Nanobody mutations against a SiaC family protein

The target is a SiaC family regulatory phosphoprotein domain-containing protein from Bacteroidota: MDVINIQGTDDTPSVILDKASGKFEISGRSLPEDVNMFYEPILDWIDLYSEDPNDRTEFSFKLEYFNTASSKIILDILLKLEEIMEKGKEVVIKWHYHEDEEDMLEAGEEYADIVEIPFDYVLYND

The starting nanobody, numbered sequentially along its chain, is: EVQLQASGGGFVQPGGSLRLSCAASGADLSSYNAGWFRQAPGKEREFVSAITGGSSNRHYYADSVKGRFTISRDNSKNTVYLQMNSLRAEDTATYYCAWEEGRRPVGGTEYWGQGTQVTVSS

Here is the predicted structure of the unmutated complex.
């Protein structure tokens, strides 16, 4: 599979999707003007990956900030990853949050209530 | 019916200052995130600054404005502000404010203002 390696900007996240290395990460800020245009190749990549996934997928979200349109796409990503578990493969979401940002932790908990994927909440400082 | 009114734009020389305001009416948006975006003619809209709502109180800035612009909010007036100092020609744009319910998996809402023009020219 081709590797996705998108460099982030002030309003679009960095994205690394690499099956061979097992690195799956969306980080930075997600405020794209056209959220569907930005995320379409990412969603297509995950669809292809789900046809022959790794035995274990650790998918990381390390978002400083994301808008309402992005929050809906994040749910779409999570639902696609949940399909991998239906094939008997392991999926874990690494949901990163900053120690003084309870709203980000709460957002992760809301997603975890909707999907059946286990979440691992990862505290970070910088 | 929520309405946003952005104001405070104008003409200013390089090095000058302006203060933008964006007042929301029709609902209490204190839990919403608020932000500023800008668009110069022929360019895509770009992020300028954002401030989170609710119990979170984080401020975000585009690299190009960090140290020169300051975002703040006054929830009693349902208003977000952008203090713009040390203005440069490249800051010339229409500035739009937005309020959004962000970080909701389902049912999030966003509101946009009609914009205010900022022109930096000698």
């Amino acid at each position: 599979m081709d590797v996705i390696n998108i460099q982030g900007t002030d309003d679009t996240p960095s994205v690394i999707l690499d099956k061979a290395s097992g690195k799956f990460e969306i980080s930075g800020r997600s405020l794209p003007e056209d959220v569907n245009m930005f995320y379409e190749p990412i969603l297509d990549w995950i669809d292809l990956y789900s046809e022959d996934p790794n035995d274990r997928t650790e998918f990381s979200f390390k978002l400083e900030y994301f808008n309402t349109a992005s929050s809906k796409i994040i749910l779409d990503i999570l639902l696609k990853l949940e399909e991998i578990m239906e094939k008997g493969k392991e999926v874990v979401i690494k949901w990163h949050y900053h120690e003084d940002e309870e709203d980000m932790l709460e957002a992760g908990e809301e997603y975890a209530d909707i999907v059946e994927i286990p979440f691992d909440y990862v505290l970070y400082n910088d | 019916e929520v309405q946003l009114q952005a104001s405070g734009g104008g003409f200013v020389q390089p090095g000058g200052s302006l203060r933008l305001s964006c007042a929301a009416s029709g609902a209490d948006l204190s839990s919403y995130n608020a932000g500023w975006f800008r668009q110069a003619p022929g360019k895509e809209r770009e992020f300028v600054s954002a401030i989170t709502g609710g119990s979170s109180n984080r401020h975000y800035y585009a690299d190009s404005v960090k140290g020169r612009f300051t975002i703040s909010r006054d929830n009693s007036k349902n208003t977000v502000y952008l203090q713009m100092n040390s203005l440069r020609a490249e800051d010339t744009a229409t500035y739009y404010c937005a309020w959004e319910e962000g970080r909701r998996p389902v049912g999030g809402t966003e509101y946009w203002g009609q914009g205010t023009q900022v022109t930096v020219s000698s």

All structures here are computed, and every effect on binding is inferred from those models rather than measured.

The first step, V106G in CDR3, gives higher predicted affinity. The starting nanobody has no reliable placement on the target, whereas this variant settles into one, with Gly106 just brushing target Lys72. So faint a contact does not explain the gain, though glycine may let the loop bend more freely. This variant becomes the working design.

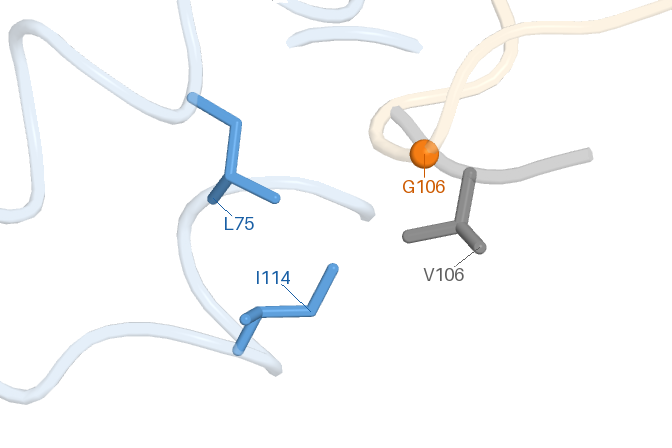
V106G near target Leu75 and Ile114, with the old side chain in gray, the new in orange and target residues in blue. Each close-up shows one of several predicted models, with close polar atoms joined by dashes; only those that persist from model to model count as bonds in the text.

Next, R58V/E101H/G106S brings a large predicted loss and is dropped. In the working design, CDR2 Arg58 hydrogen-bonds to the backbone of target Asp100 and rests against target Glu101, while the binder's Glu101 and Gly106 only graze target Thr68 and Lys72. The variant cannot be placed with confidence. Valine cannot make arginine's hydrogen bond, but any of the three mutations could be responsible.

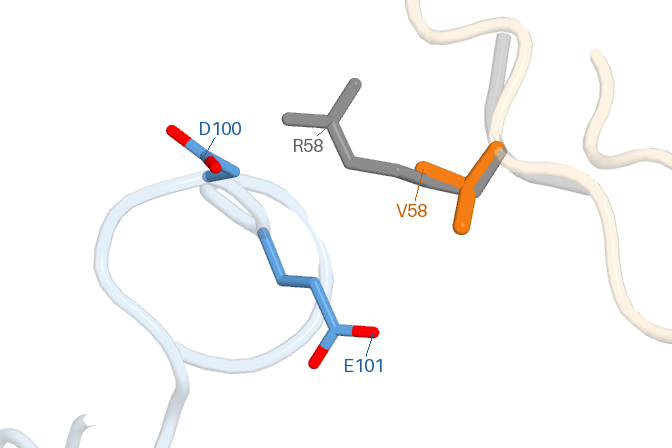
R58V with target Asp100 and Glu101, the variant overlaid on the earlier design's pose.

With R104G in CDR3, predicted affinity is lower, and the working design keeps Arg104. This arginine scarcely reaches target Ser71, yet without it the binding geometry becomes uncertain. Its contacts do not account for that; its charge may suit the acidic target, or another glycine may loosen the loop too much.

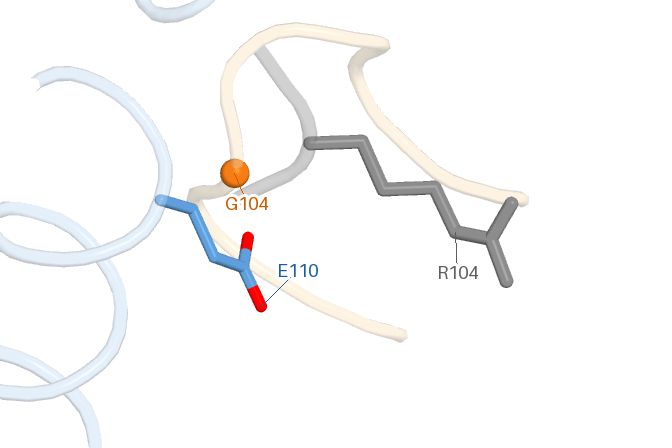
R104G with target Glu110.

The combination T52S/R58F/G108P is predicted to destabilize the complex greatly, and it is set aside. Before the change, CDR2 Thr52 leans on target Tyr65, Arg58 engages target Asp100 and Glu101, and CDR3 Gly108 skims target Thr68. Afterwards no dependable pose remains. Phenylalanine offers an acidic loop no hydrogen bond, and proline restricts the backbone, but their effects cannot be separated.

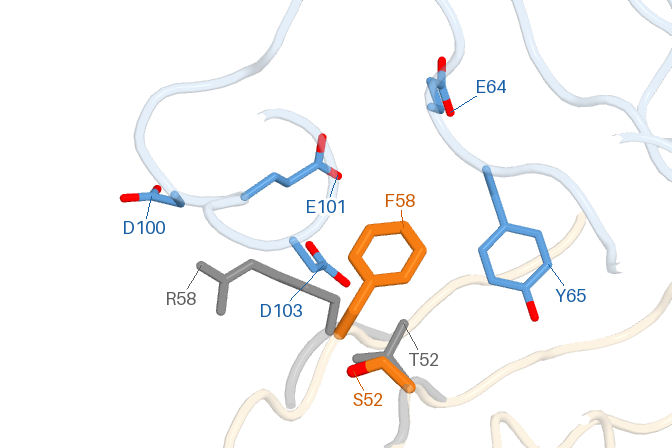
R58F and T52S with target Glu64, Tyr65, Asp100, Glu101 and Asp103, the variant overlaid on the earlier design's pose.

T52L/P105R makes a much poorer predicted binder and is not kept. Binder Thr52 lies against target Tyr65, and CDR3 Pro105 nestles against Glu110, Tyr111 and Ile114 on a target helix. The variant has no clear docking position. Leucine may crowd the tyrosine, or a long, charged arginine may fit badly on the partly hydrophobic helix face.

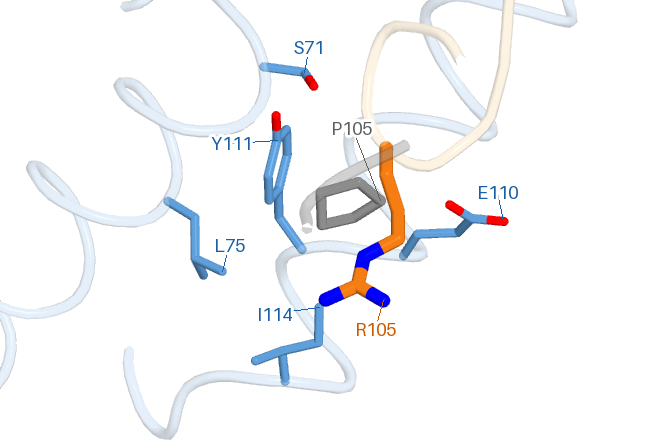
P105R with target Ser71, Leu75, Glu110, Tyr111 and Ile114.

For P105V alone, the predicted effect is negative, so proline stays. Valine is also compact and nonpolar, yet the model no longer places the nanobody reliably. This suggests that hydrophobicity is not enough beside target Tyr111 and Ile114, and that the proline ring contributes its particular shape or stiffens the loop.

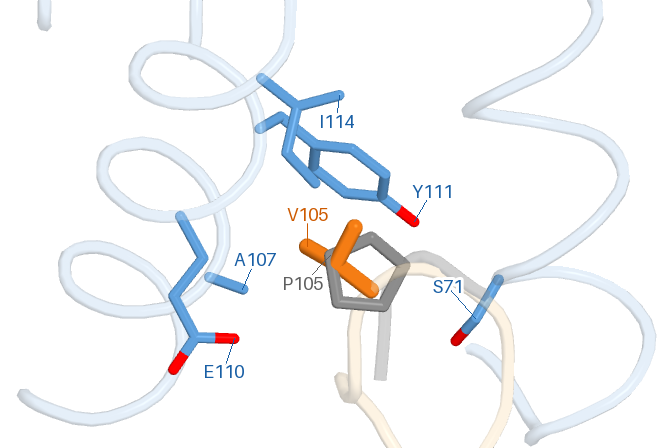
P105V with target Ser71, Ala107, Glu110, Tyr111 and Ile114.

In CDR1, N33L gives far lower predicted affinity and is discarded. Binder Asn33 sits against target Tyr65, and with leucine the pose becomes uncertain. Although leucine often pairs well with aromatic rings, this site may need asparagine's smaller size or its polar amide.

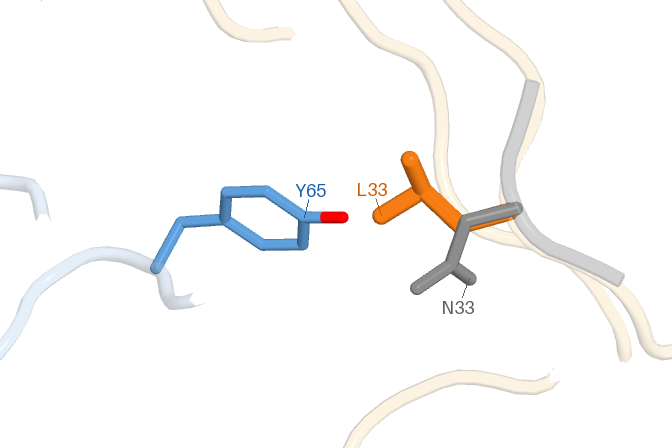
N33L with target Tyr65.

N33R, at the same position, produces a predicted loss, and Asn33 is retained. Arg33 still touches target Tyr65 and adds a hydrogen bond to the backbone of Phe66. Binder Arg58 and Arg103 gain salt bridges to target Asp100 and Glu101, respectively, and Arg103 bonds to the backbone of target Glu64. However, binder Thr52 leaves Tyr65, Ser56 loses its hydrogen bond to target Asp103, and binder Glu100 loses its bond to the backbone of target Thr68. The longer side chain appears to rearrange the interface at a net cost.

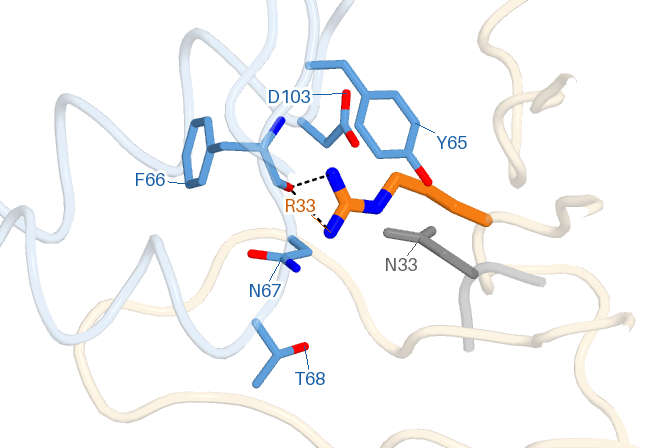
N33R with target Tyr65, Phe66, Asn67, Thr68 and Asp103.

R103W in CDR3 is predicted to stabilize the complex and enters the working design. Arg103 forms a salt bridge with target Asp103 and lies against it and Ala107. Tryptophan gives up the salt bridge but keeps both neighbors, extends to target Tyr65, Phe66 and Met104, and hydrogen-bonds to the Phe66 backbone. Elsewhere, binder Arg58 gains contact with target His98, while hydrogen bonds from binder Ser56 and Gly102 disappear. The indole probably suits this pocket by covering nonpolar surface while still donating a hydrogen bond.

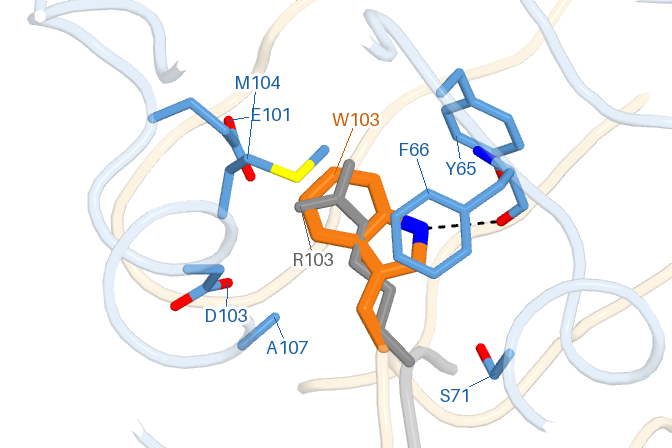
R103W with target Tyr65, Phe66, Ser71, Glu101, Asp103, Met104 and Ala107.

S56N in CDR2 leaves predicted affinity essentially unchanged, so the working design keeps serine. Ser56 only grazes target Asp100, whereas the longer asparagine hydrogen-bonds to its backbone. Binder Arg104 also gains a salt bridge to target Glu110. Such polar contacts may do little more than replace interactions with water.

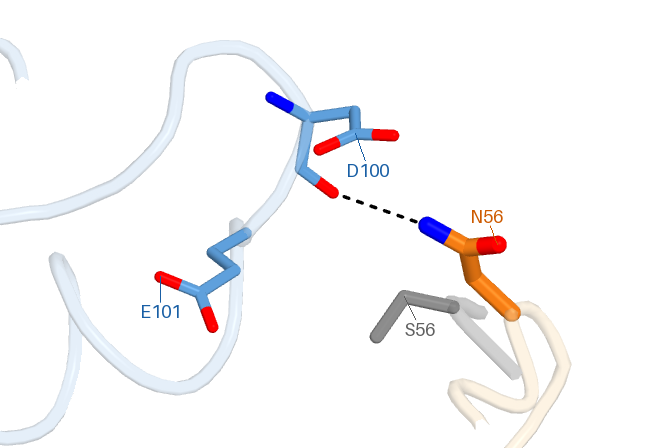
S56N with target Asp100 and Glu101.

The predicted effect of A34G/A50S is negative, and neither mutation is carried forward. CDR1 position 34 has no consistent target contact as either residue, and CDR2 position 50 touches target Tyr65 as both. Binder Ser56 gains a hydrogen bond to target Asp103, and Arg58 shifts from target His98 to Asp100. These contacts give no clear reason for the loss.

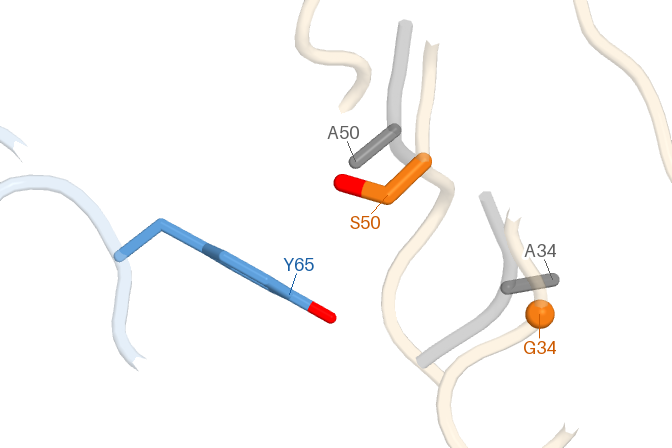
A50S and A34G with target Tyr65.

G53D in CDR2 yields a predicted gain and is adopted. Gly53 hardly touches target Asp103, and the new aspartate puts a negative charge close to it, which would ordinarily be unfavorable. Binder Arg58 does gain contact with target Asp100, so the benefit may be indirect, but the contacts at position 53 do not explain it.

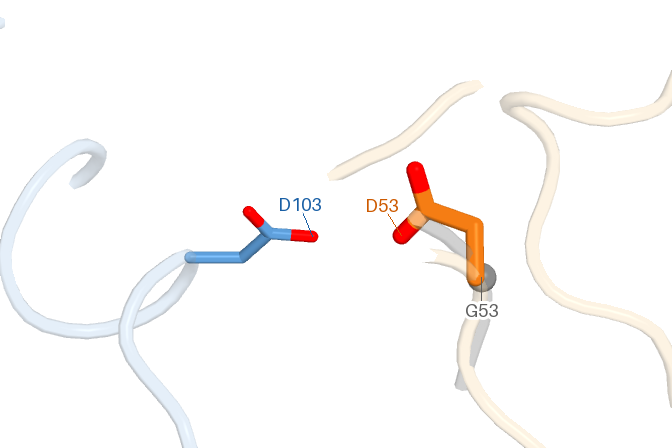
G53D with target Asp103.

T52S/S56N/G106V makes a better predicted binder and becomes the working design. Binder Ser52 keeps threonine's hydrogen bond to target Glu101 while giving up the packing against it and Tyr65. Asn56 replaces a glancing contact by resting on target Asp100 and bonding to its backbone. Val106 lightly touches target Leu75 and Ile114, where glycine brushed Lys72, and binder Glu100 loses its hydrogen bond to target Thr68.

No one mutation can take the credit. S56N was neutral alone, and valine reverses the first step, so the value of a residue seems to depend on its surroundings.

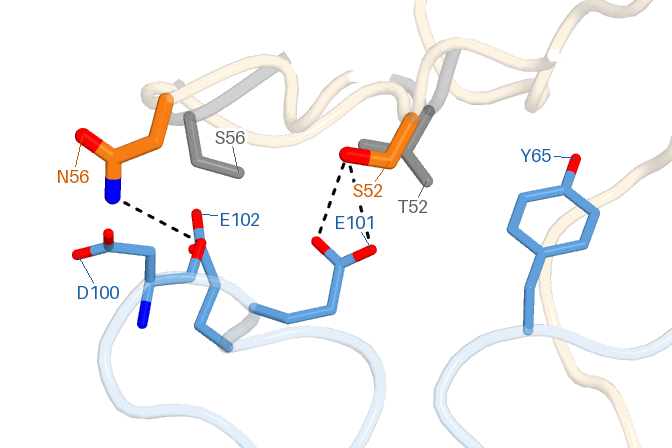
T52S and S56N with target Tyr65, Asp100, Glu101 and Glu102.

With D53G/E110A, predicted affinity is higher, and both mutations are carried forward. Binder position 53 returns to a glycine that grazes target Asp103, removing the close pairing of like charges. CDR3 position 110 just reaches target Thr68 as either glutamate or alanine. Shedding negative charge could help against an acidic target, but G53D was itself a predicted gain, so that explanation is incomplete and neither mutation is isolated.

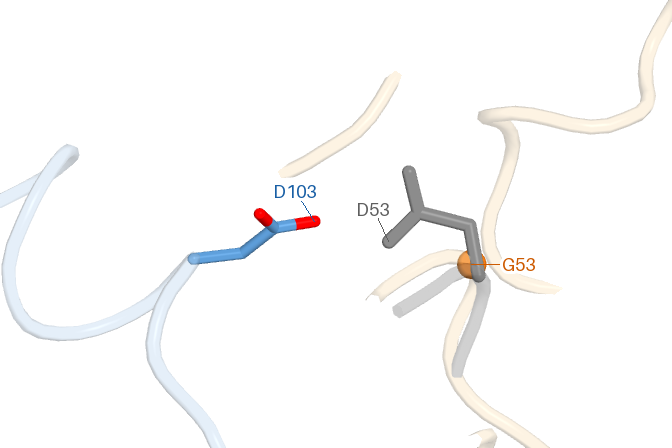
D53G with target Asp103.

N56S/W103R is predicted to destabilize the complex strongly and is not adopted. Binder Ser56 only skims target Asp100 and Glu102, losing asparagine's backbone hydrogen bond. Arg103 forms salt bridges with target Glu101 and Asp103 and bonds to the Glu64 backbone, but gives up tryptophan's contact with Tyr65 and hydrogen bond to Phe66. Binder Ser52 also loses its bond to target Glu101. The earlier single mutations point to the missing tryptophan as the likelier cause, though both changes may contribute.

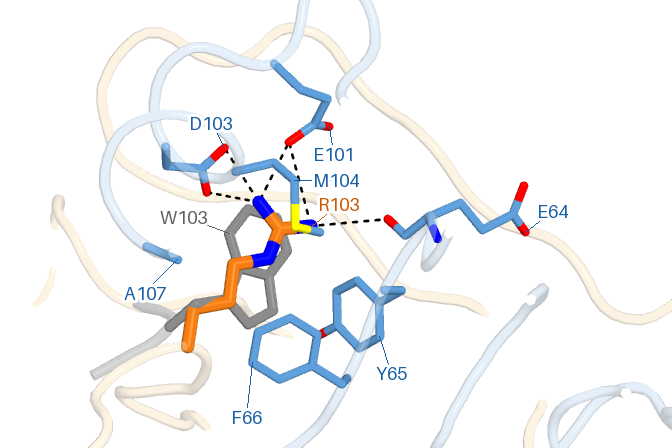
W103R with target Glu64, Tyr65, Phe66, Glu101, Asp103, Met104 and Ala107.

E100Q/P105M in CDR3 causes a large predicted loss, leaving the working design unchanged. Binder Glu100 rests against target Asn67, and Pro105 against target Glu110, Tyr111 and Ile114; the variant has no trustworthy pose. Flexible methionine may fail to reproduce proline's fit, as valine seemed to, but the glutamine could also matter.

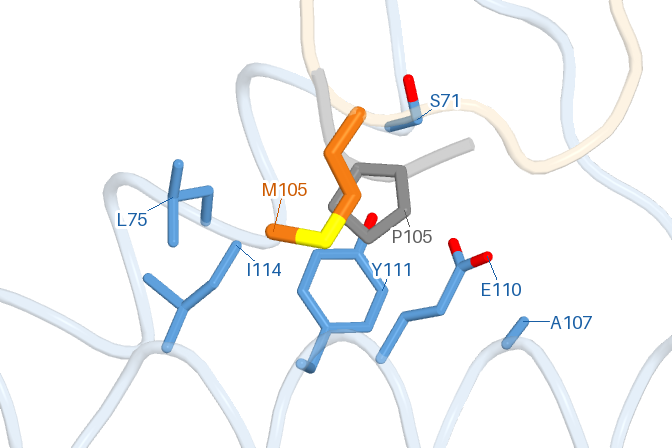
P105M with target Ser71, Leu75, Ala107, Glu110, Tyr111 and Ile114.

The best design overall differs from the start by T52S/S56N/R103W/E110A, with positions 53 and 106 back at their original residues. It is a far better predicted binder than the start, and its interface is modelled with confidence.

Its sequence is: EVQLQASGGGFVQPGGSLRLSCAASGADLSSYNAGWFRQAPGKEREFVSAISGGSNNRHYYADSVKGRFTISRDNSKNTVYLQMNSLRAEDTATYYCAWEEGWRPVGGTAYWGQGTQVTVSS

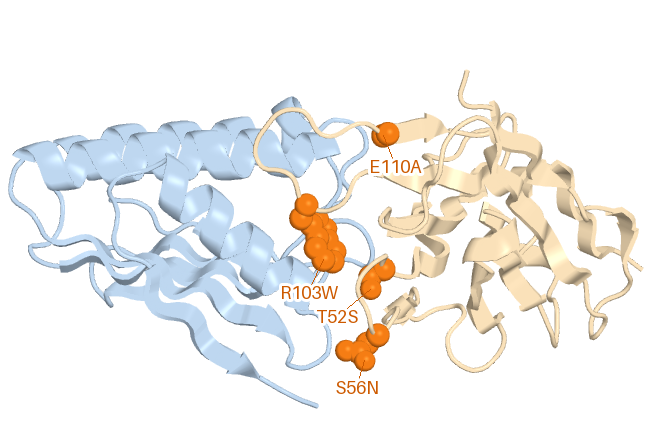
The final complex, with the target in pale blue, the binder in pale orange and side chains that differ from the start as orange spheres.

Against this target, the predictions favor a large aromatic side chain at binder position 103, where tryptophan covers target Tyr65, Phe66 and Met104 and hydrogen-bonds to the Phe66 backbone. They favor proline at binder position 105, against the helix bearing target Glu110, Tyr111 and Ile114. Around target Tyr65, they favor keeping the binder's small Asn33 and Ala50.

Along the target's acidic stretch from Asp100 to Glu102, the favored design offers hydrogen-bond donors from CDR2: Ser52 to Glu101, Ser55 to Glu102 and Asn56 to the Asp100 backbone. Binder Arg58 hydrogen-bonds to target His98 and forms a salt bridge with Asp126, although it was only ever replaced alongside other mutations.

The framework also carries part of the modelled interface. Binder Phe37 and Phe47 lie against target Leu31, Tyr60 engages target Glu64, Tyr65 and Glu101, and backbone hydrogen bonds reach target Asp10, Asp11, Arg29 and Glu33. These framework positions were not varied, so their preferences are untested.

The predictions argue against bulkier residues at binder position 33, replacing Pro105, reducing Arg104 to glycine, or trading Trp103 for arginine's salt bridges. They favor a close fit in the aromatic pocket and on the neighboring helix over simply adding polar contacts.